Researcher: The target is a DUF3786 domain-containing protein from Bacillota: MVSLKTNLEAIEAMLYFWDATKDKEKVNEQFLNNLAELPVMKLVYDDEFTAESVRRILSGITNREPIRPANRKEGRFFNNNLWMLEDLSLTAEMAQPIKKLNLDALANELSQEFSQERKITVYFAPLHLEEVYVKPDALIINFFRLQPDFAGGVNVAGQPLLDYLTARLREMLG

The starting nanobody, numbered sequentially along its chain, is: QVQLVESGGGLVQVGGSLRLSCVVSGSISDLDLIGWYRQAPGKRREMVADIIGDDNLDYAGSVKGRFTISRDNAKKTSYLQMNNVKPEDTGVYYCRLHPGRSYWGQGTQVTVSS

Computed backbone of the complex, before any changes:
Amino acid sequence: MVSLKTNLEAIEAMLYFWDATKDKEKVNEQFLNNLAELPVMKLVYDDEFTAESVRRILSGITNREPIRPANRKEGRFFNNNLWMLEDLSLTAEMAQPIKKLNLDALANELSQEFSQERKITVYFAPLHLEEVYVKPDALIINFFRLQPDFAGGVNVAGQPLLDYLTARLREMLG
Amino acid sequence: QVQLVESGGGLVQVGGSLRLSCVVSGSISDLDLIGWYRQAPGKRREMVADIIGDDNLDYAGSVKGRFTISRDNAKKTSYLQMNNVKPEDTGVYYCRLHPGRSYWGQGTQVTVSS
């Protein structure tokens, strides 16, 4: 049986951050620390993109201070976050479909195709260059790669989100 | 205090070439975080090409291989070389400097005709 669940903790934290920063409300350092230490974020950190990258860049953004990214991953994370802040309407269009995402039908479909006993969490996270990370029991989608369509949904890499997820999950199970 | 002025837009035939310029004035040390964005009628503004610190360049998939971003720090000018243009390249092109906040130019119109 294949079991799927969605985890949006990082994106919910980011939506608060972008909205508060746009309104010039104070976003304290403990909030940024907690965001950088979320389980999904720790799954994707490497030598170039770390908890300190996240804390430093978001702190600079909310305080309107100059930021010098150390590498391409930090640079893309920085630019992605500025874009979301500058266009909260787009940000909302990207977030709404994943807030409503229900994976039960997909889990049933995959359980009919695969005999594995498998529990997979689908995460969305504020990433950088990479479109997706695949871990043994996690599929982590770069939120910044969501492209709103004209029907209230989103595409990833030119595919409707659900089709994209299905293909990635089949690869993990196959 | 920081001002960006685009130039070089205009009418260009499909398959042709055009070079856009963005002159930056005011109190700024470099153009290491500068990019080009475009907005077609009825569409959202989108990234075309961006310099993401030092020598790191990023391009939208739709322009990769056709457009080249560059900068000249001595002249405080960024360039977007547009080659093999297509009708979908029509729009207003903006330069953006983003050292810690975004500074935008007023844009220059590019119209691709058949």
């Amino acid at each position: 049986m294949v079991s799927l669940k969605t985890n949006l903790e990082a994106i919910e934290a980011m939506l608060y951050f972008w909205d508060a920063t746009k309104d010039k409300e104070k976003v304290n350092e403990q909030f940024l620390n907690n965001l950088a230490e979320l389980p999904v974020m720790k799954l994707v950190y490497d030598d170039e993109f770390t908890a300190e990258s996240v804390r430093r860049i978001l702190s600079g953004i909310t305080n309107r201070e100059p930021i010098r990214p150390a590498n391409r991953k930090e640079g893309r994370f920085f630019n992605n976050n500025l874009w979301m802040l500058e266009d909260l309407s787009l940000t909302a269009e990207m977030a709404q479909p994943i807030k409503k995402l229900n994976l039960d039908a997909l889990a049933n479909e995959l359980s009919q195709e695969f005999s594995q006993e498998r529990k997979i969490t689908v995460y969305f996270a504020p990433l950088h260059l990479e479109e997706v990370y695949v871990k043994p029991d996690a599929l982590i989608i770069n939120f910044f790669r969501l492209q709103p369509d004209f029907a209230g949904g989103v595409n990833v890499a030119g595919q409707p989100l659900l089709d994209y997820l299905t293909a990635r999950l089949r690869e993990m199970l196959g | 205090q920081v001002q960006l002025v685009e130039s070089g837009g205009g009418l260009v035939q499909v398959g042709g070439s055009l070079r856009l310029s963005c002159v930056v004035s005011g109190s700024i040390s470099d153009l290491d975080l500068i990019g080009w964005y475009r907005q077609a009628p009825g569409k959202r503004r989108e990234m075309v090409a961006d310099i993401i610190g030092d020598d790191n360049l990023d391009y939208a998939g739709s322009v990769k291989g056709r457009f080249t971003i560059s900068r000249d720090n001595a002249k405080k000018t960024s360039y977007l070389q547009m080659n093999n243009v297509k009708p979908e390249d029509t729009g207003v092109y903006y330069c953006r400097l983003h050292p810690g906040r975004s500074y935008w130019g007023q844009g220059t119109q590019v119209t691709v005709s058949s």

Modeller: Every structure here is computed, so each effect on binding is a prediction rather than a measurement.

Researcher: The binder's R96, in CDR3, hydrogen-bonds to target N79 and forms a salt bridge with E86. Is R96S likely to strengthen binding?

Modeller: No, it is predicted to weaken it greatly, and no reliable pose emerges. Serine probably lacks the reach and charge for those contacts.

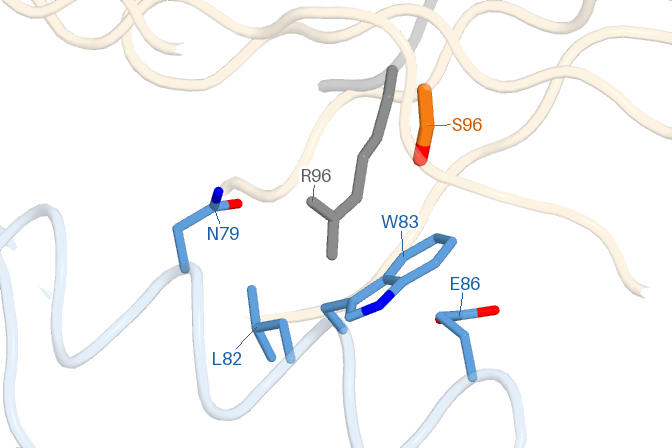
R96S beside target N79, L82, W83 and E86, with the old side chain gray, the new one orange and target residues blue. Here and below, any dashes link polar atoms that lie close in one sampled model; the text follows the consensus of the predictions, so the two can differ.

Researcher: Compared with the starting template, does R96T, replacing the same arginine, improve binding?

Modeller: No, predicted binding declines sharply, again without a dependable pose. Threonine is also short and neutral, so the same explanation may apply.

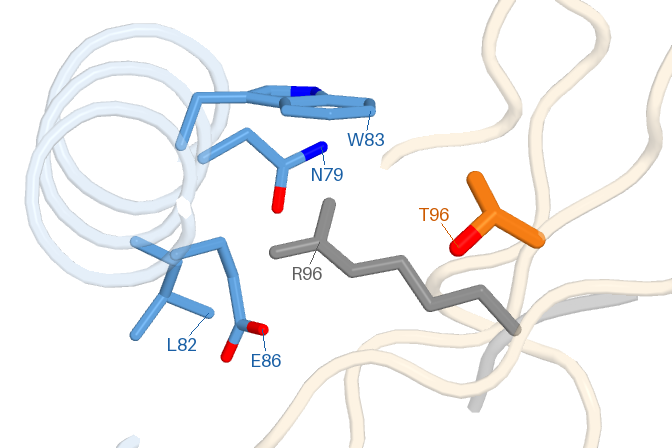
R96T beside target N79, L82, W83 and E86.

Researcher: In CDR2, D58 forms a salt bridge with target R76. Does D58S strengthen binding?

Modeller: No, modelled binding gets far weaker, and the binder's placement becomes uncertain. A hydroxyl seems a poor replacement for a negative charge facing arginine.

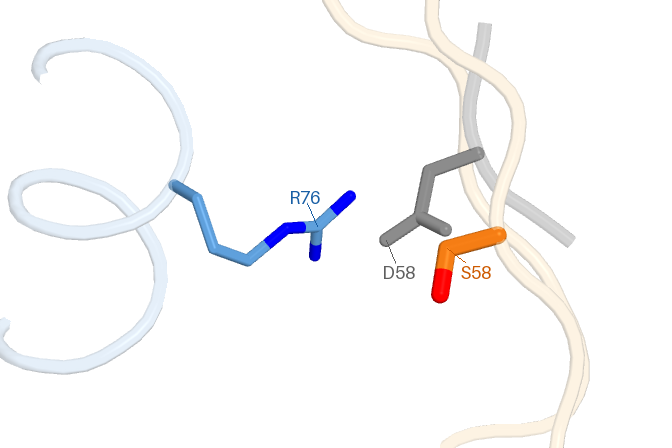
D58S beside target R76.

Researcher: CDR2's N56 rests against target R72, while CDR3's G100 grazes target E65, P66, I67, F78 and L82. With N56Y+G100P, would binding remain the same?

Modeller: No, it would be expected to fall steeply, with no convincing pose. Tyrosine might crowd R72, or proline might distort CDR3, but this mutant cannot separate the two.

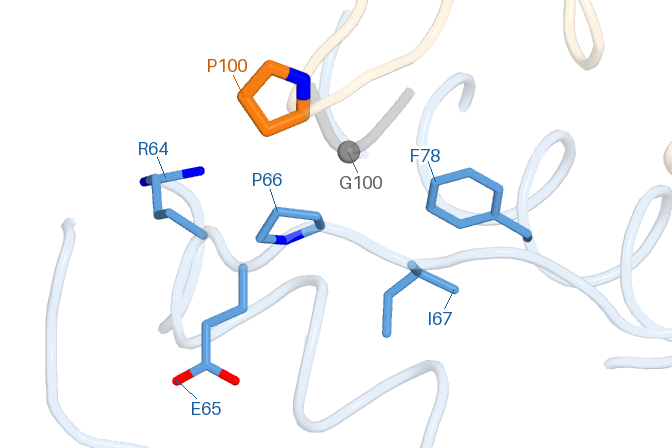
G100P beside target R64, E65, P66, I67 and F78.

Researcher: At that same lightly engaged glycine, how does G100R look for binding?

Modeller: Promising: predicted binding improves, and this becomes the template. R100 lies against target R64, E65 and P66, probably covering loop surface that glycine cannot. Elsewhere, binder D50 gains a salt bridge with target R76, H98 meets target F78, and S102 adds a backbone hydrogen bond to target E86. Binder R44 loses its salt bridge with target D87.

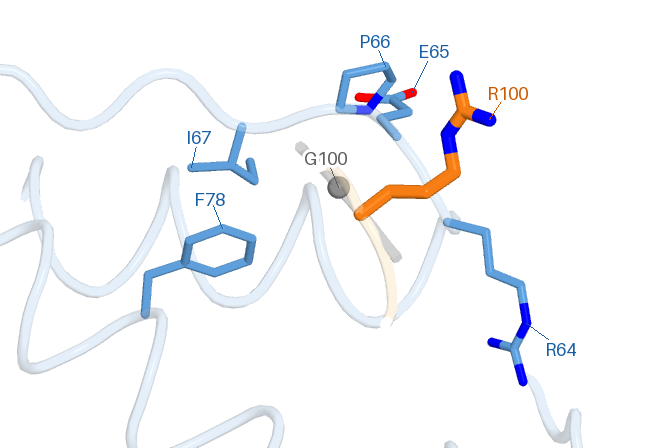
G100R beside target R64, E65, P66, I67 and F78.

Researcher: Binder N56 still rests against target R72. Does N56D sacrifice binding strength?

Modeller: Yes, predicted strength drops. D56 keeps the contact but forms no salt bridge, despite the opposite charges. The contacts do not explain the decline.

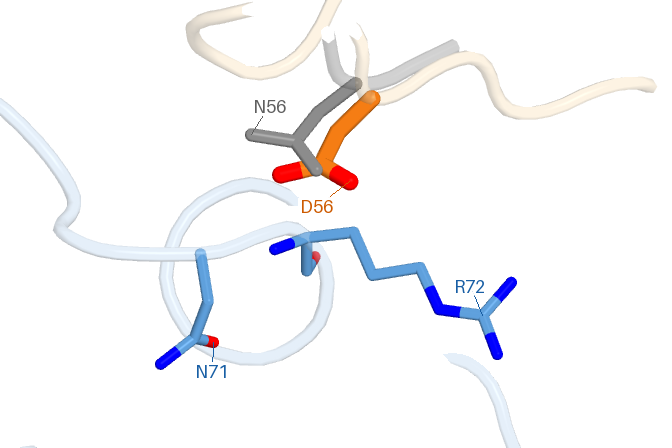
N56D beside target N71 and R72.

Researcher: CDR3's P99 shares a backbone-to-backbone hydrogen bond with target I67. Is P99V likely to strengthen binding?

Modeller: No, it is predicted to weaken it. V99 has no lasting target contact. The binder also loses the Y37 and H98 contacts with target N79, and S102's backbone bond to target E86. Proline's ring may hold the loop in a useful shape.

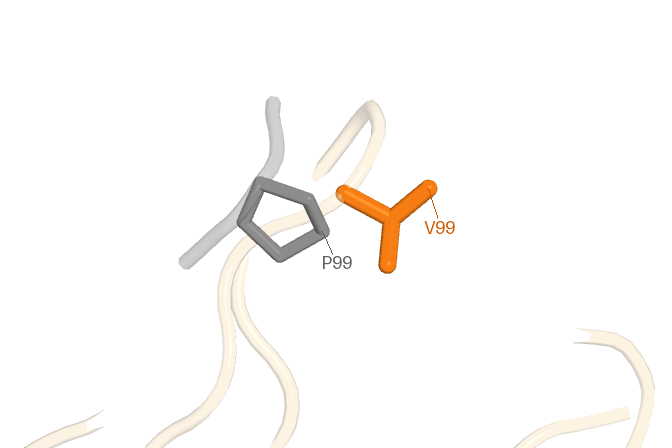
P99V, with no target residue near enough to show.

Researcher: Binder D58 now forms salt bridges with target R72 and R76. Compared with the template, does D58N improve binding?

Modeller: No, computed binding declines drastically, leaving no trustworthy pose. Asparagine is about aspartate's size but neutral, so this and D58S both suggest that the charge matters.

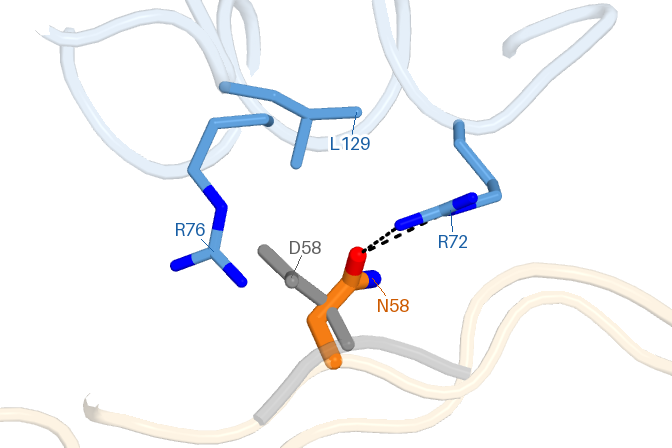
D58N beside target R72, R76 and L129.

Researcher: CDR2's I52 sits against target R72 and G75. Does I52T strengthen binding?

Modeller: No, predicted binding gets much weaker, and no clear docking arrangement remains. Isoleucine probably covers the helix surface left open by G75 better than smaller, more polar threonine can.

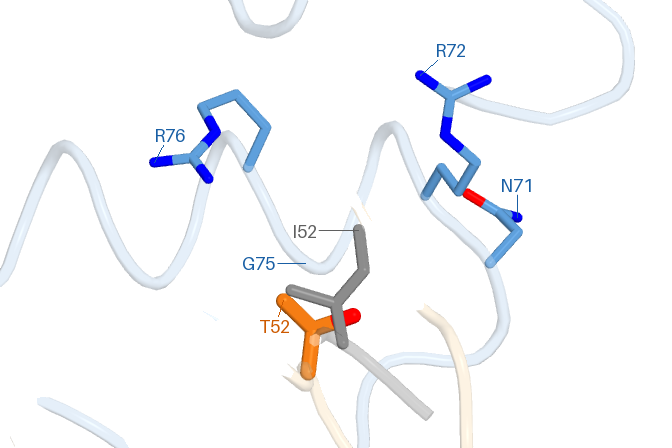
I52T beside target N71, R72, G75 and R76.

Researcher: CDR3's S102 hydrogen-bonds to target E86 through both backbone and side chain. If S102K were the only change, would binding remain the same?

Modeller: No, it would be expected to decrease greatly, and the pose is unreliable. Lysine complements glutamate's charge, but may be too long for a site that suits a small hydroxyl.

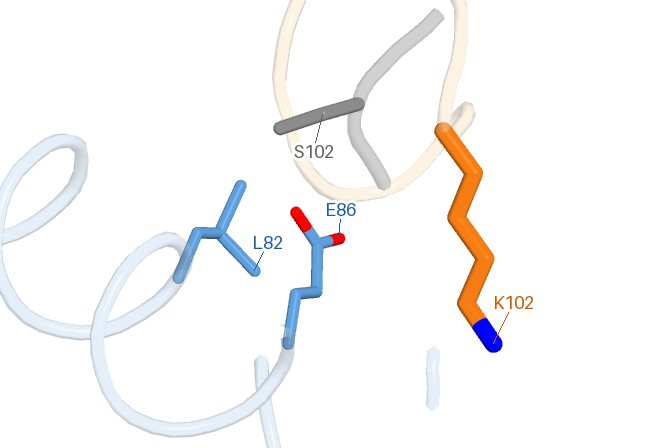
S102K, overlaid on the template's pose, beside target L82 and E86.

Researcher: CDR2's D50 pairs with target R76 and hydrogen-bonds to N79, while binder I52 touches target R72 and G75. How does D50K+I52W look?

Modeller: Poor: modelled binding deteriorates severely, with no credible pose. Lysine could repel R76 and tryptophan could crowd the helix, though neither effect is isolated.

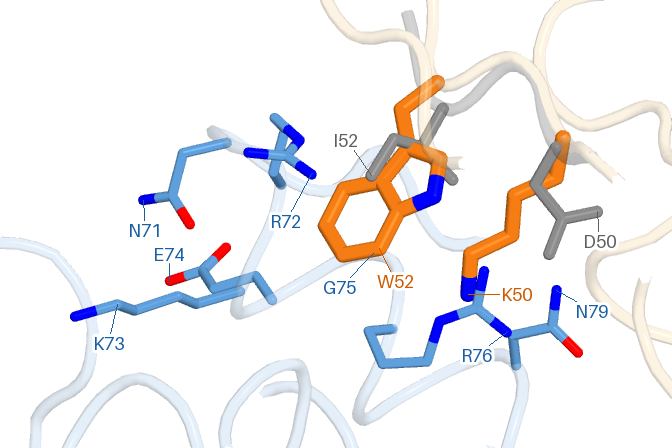
D50K+I52W, overlaid on the template's pose, near target R72, G75, R76 and N79.

Researcher: CDR2's D55 has no persistent contact with the target. Does D55G sacrifice binding strength?

Modeller: No, predicted strength improves, and D55G joins G100R in the template. G55 makes no lasting contact either, but binder H98 gains a hydrogen bond to target N79. The benefit is presumably indirect, perhaps because glycine lets CDR2 turn more easily.

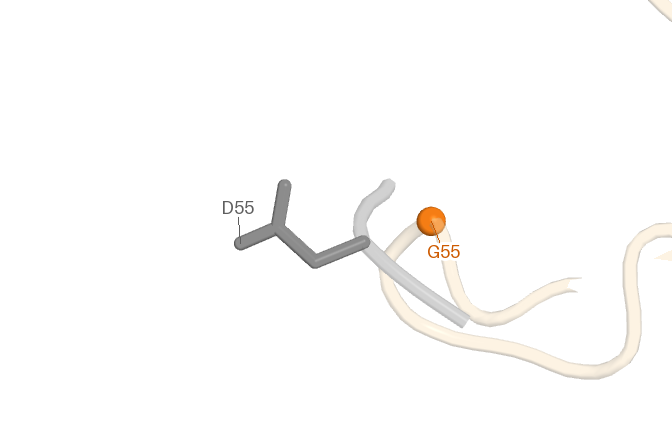
D55G, with no target residue near enough to show.

Researcher: Besides that bond, CDR3's H98 leans on target F78, N79 and L82. Binder R100 touches target P66 and hydrogen-bonds to R64's backbone. Is H98N+R100T likely to strengthen binding?

Modeller: Yes, it is predicted to, and both substitutions enter the template. N98 keeps the N79 bond and L82 contact, while T100 lies against target R64, E65 and P66. Binder Y37 and R96 each lose a hydrogen bond to N79, although R96 bonds to its backbone in this template. Compact side chains may fit better here, but neither substitution can be credited alone.

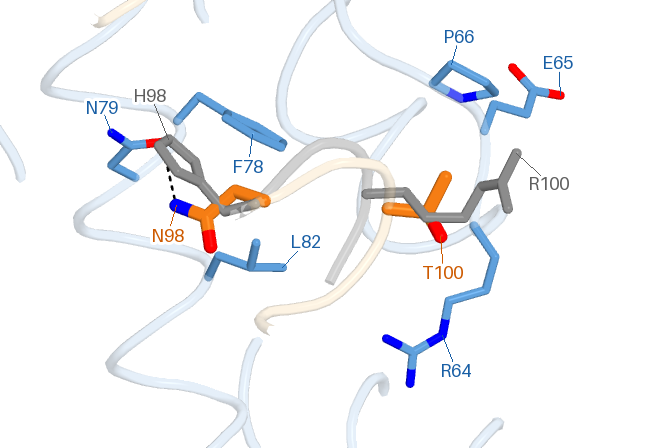
H98N+R100T beside target R64, E65, P66, F78, N79 and L82.

Researcher: Binder I52 still touches target R72 and G75, and D58 pairs with target R72 and R76. Does I52T+D58P improve on the template's binding?

Modeller: No, predicted binding declines sharply, without a settled pose. That agrees with the single substitutions at these positions: nonpolar contact and charge pairing are probably both compromised.

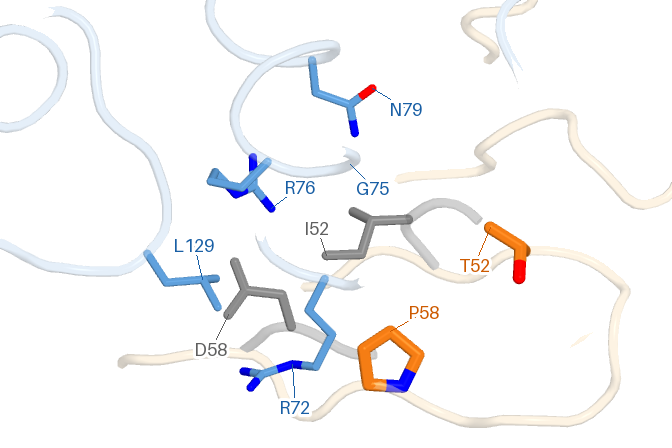
I52T+D58P, overlaid on the template's pose, beside target R72, G75, R76, N79 and L129.

Researcher: Binder N98 hydrogen-bonds to target N79 and touches L82. Does N98L strengthen binding?

Modeller: No, computed binding gets far weaker. L98 sits against target F78, N79 and L82 but cannot make the hydrogen bond, and framework M47 loses contact with target R76. Nonpolar contact apparently cannot replace a polar partner for N79.

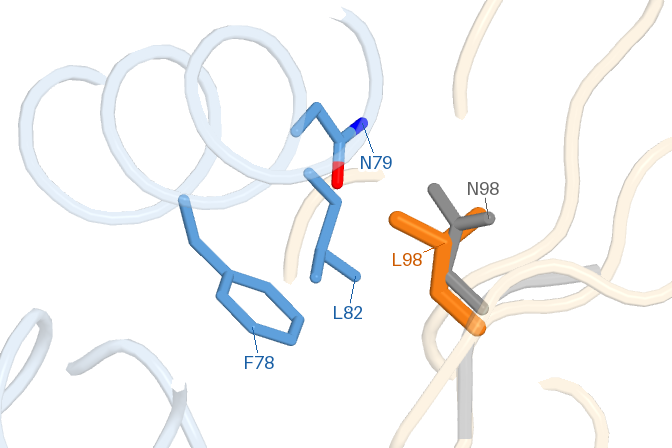
N98L beside target F78, N79 and L82.

Researcher: Binder P99 now only brushes target P66, I67 and F78, while S102 keeps its bonds to target E86. With P99I+S102F, would binding remain the same?

Modeller: No, a large decrease is predicted. I99 brushes the same residues, while F102 trades the E86 bonds for contact with target L82 and W83. Binder W104 gains a hydrogen bond to E86, and R44 pairs with target D87 but leaves P148. Binder M47 loses target R76, and R96 loses its bond to target N79's backbone. Lost serine bonds, altered loop shape or both could be responsible.

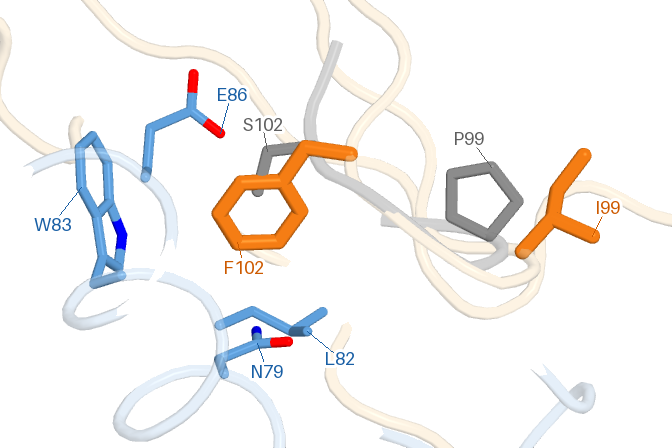
P99I+S102F beside target N79, L82, W83 and E86.

Researcher: Which design comes out best overall?

Modeller: The one carrying D55G+H98N+G100T, which has a confidently modelled interface and is predicted to bind far better than the start: QVQLVESGGGLVQVGGSLRLSCVVSGSISDLDLIGWYRQAPGKRREMVADIIGDGNLDYAGSVKGRFTISRDNAKKTSYLQMNNVKPEDTGVYYCRLNPTRSYWGQGTQVTVSS

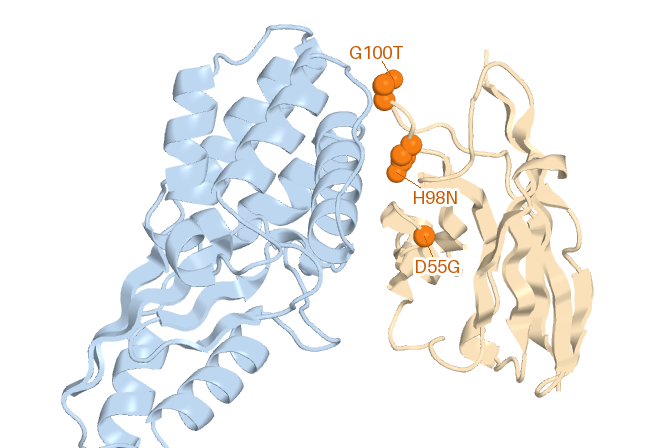
The final complex, with the target pale blue, the binder pale orange and side chains that differ from the start as orange spheres.

Researcher: What does this target want from a binder?

Modeller: In CDR2, the predictions favor acidic side chains facing the target's arginines: D58 against R72 and R76, and probably D50 against R76. They also favor a medium-sized nonpolar residue, I52, over target G75, asparagine over aspartate at 56, and glycine at 55.

In CDR3, they favor long, positive R96 and compact, polar N98 around target N79, proline at 99, and serine's small hydroxyl at 102 for target E86. Position 100 seems to benefit from a side chain that meets the target's R64–P66 loop, as arginine and threonine do.

Around these, binder D32 and R44 pair with target R68 and E93 respectively, L33 covers target P69 and F78, and Y37 and R45 meet target W83, though no mutant tests them.

The predictions argue against neutralizing position 58, shortening 96, making 52 small and polar, or exchanging the hydrogen-bonding residues at 98 and 102 for greasy or bulky ones. An opposite charge nearby is not enough to justify a substitution, as N56D and S102K suggest.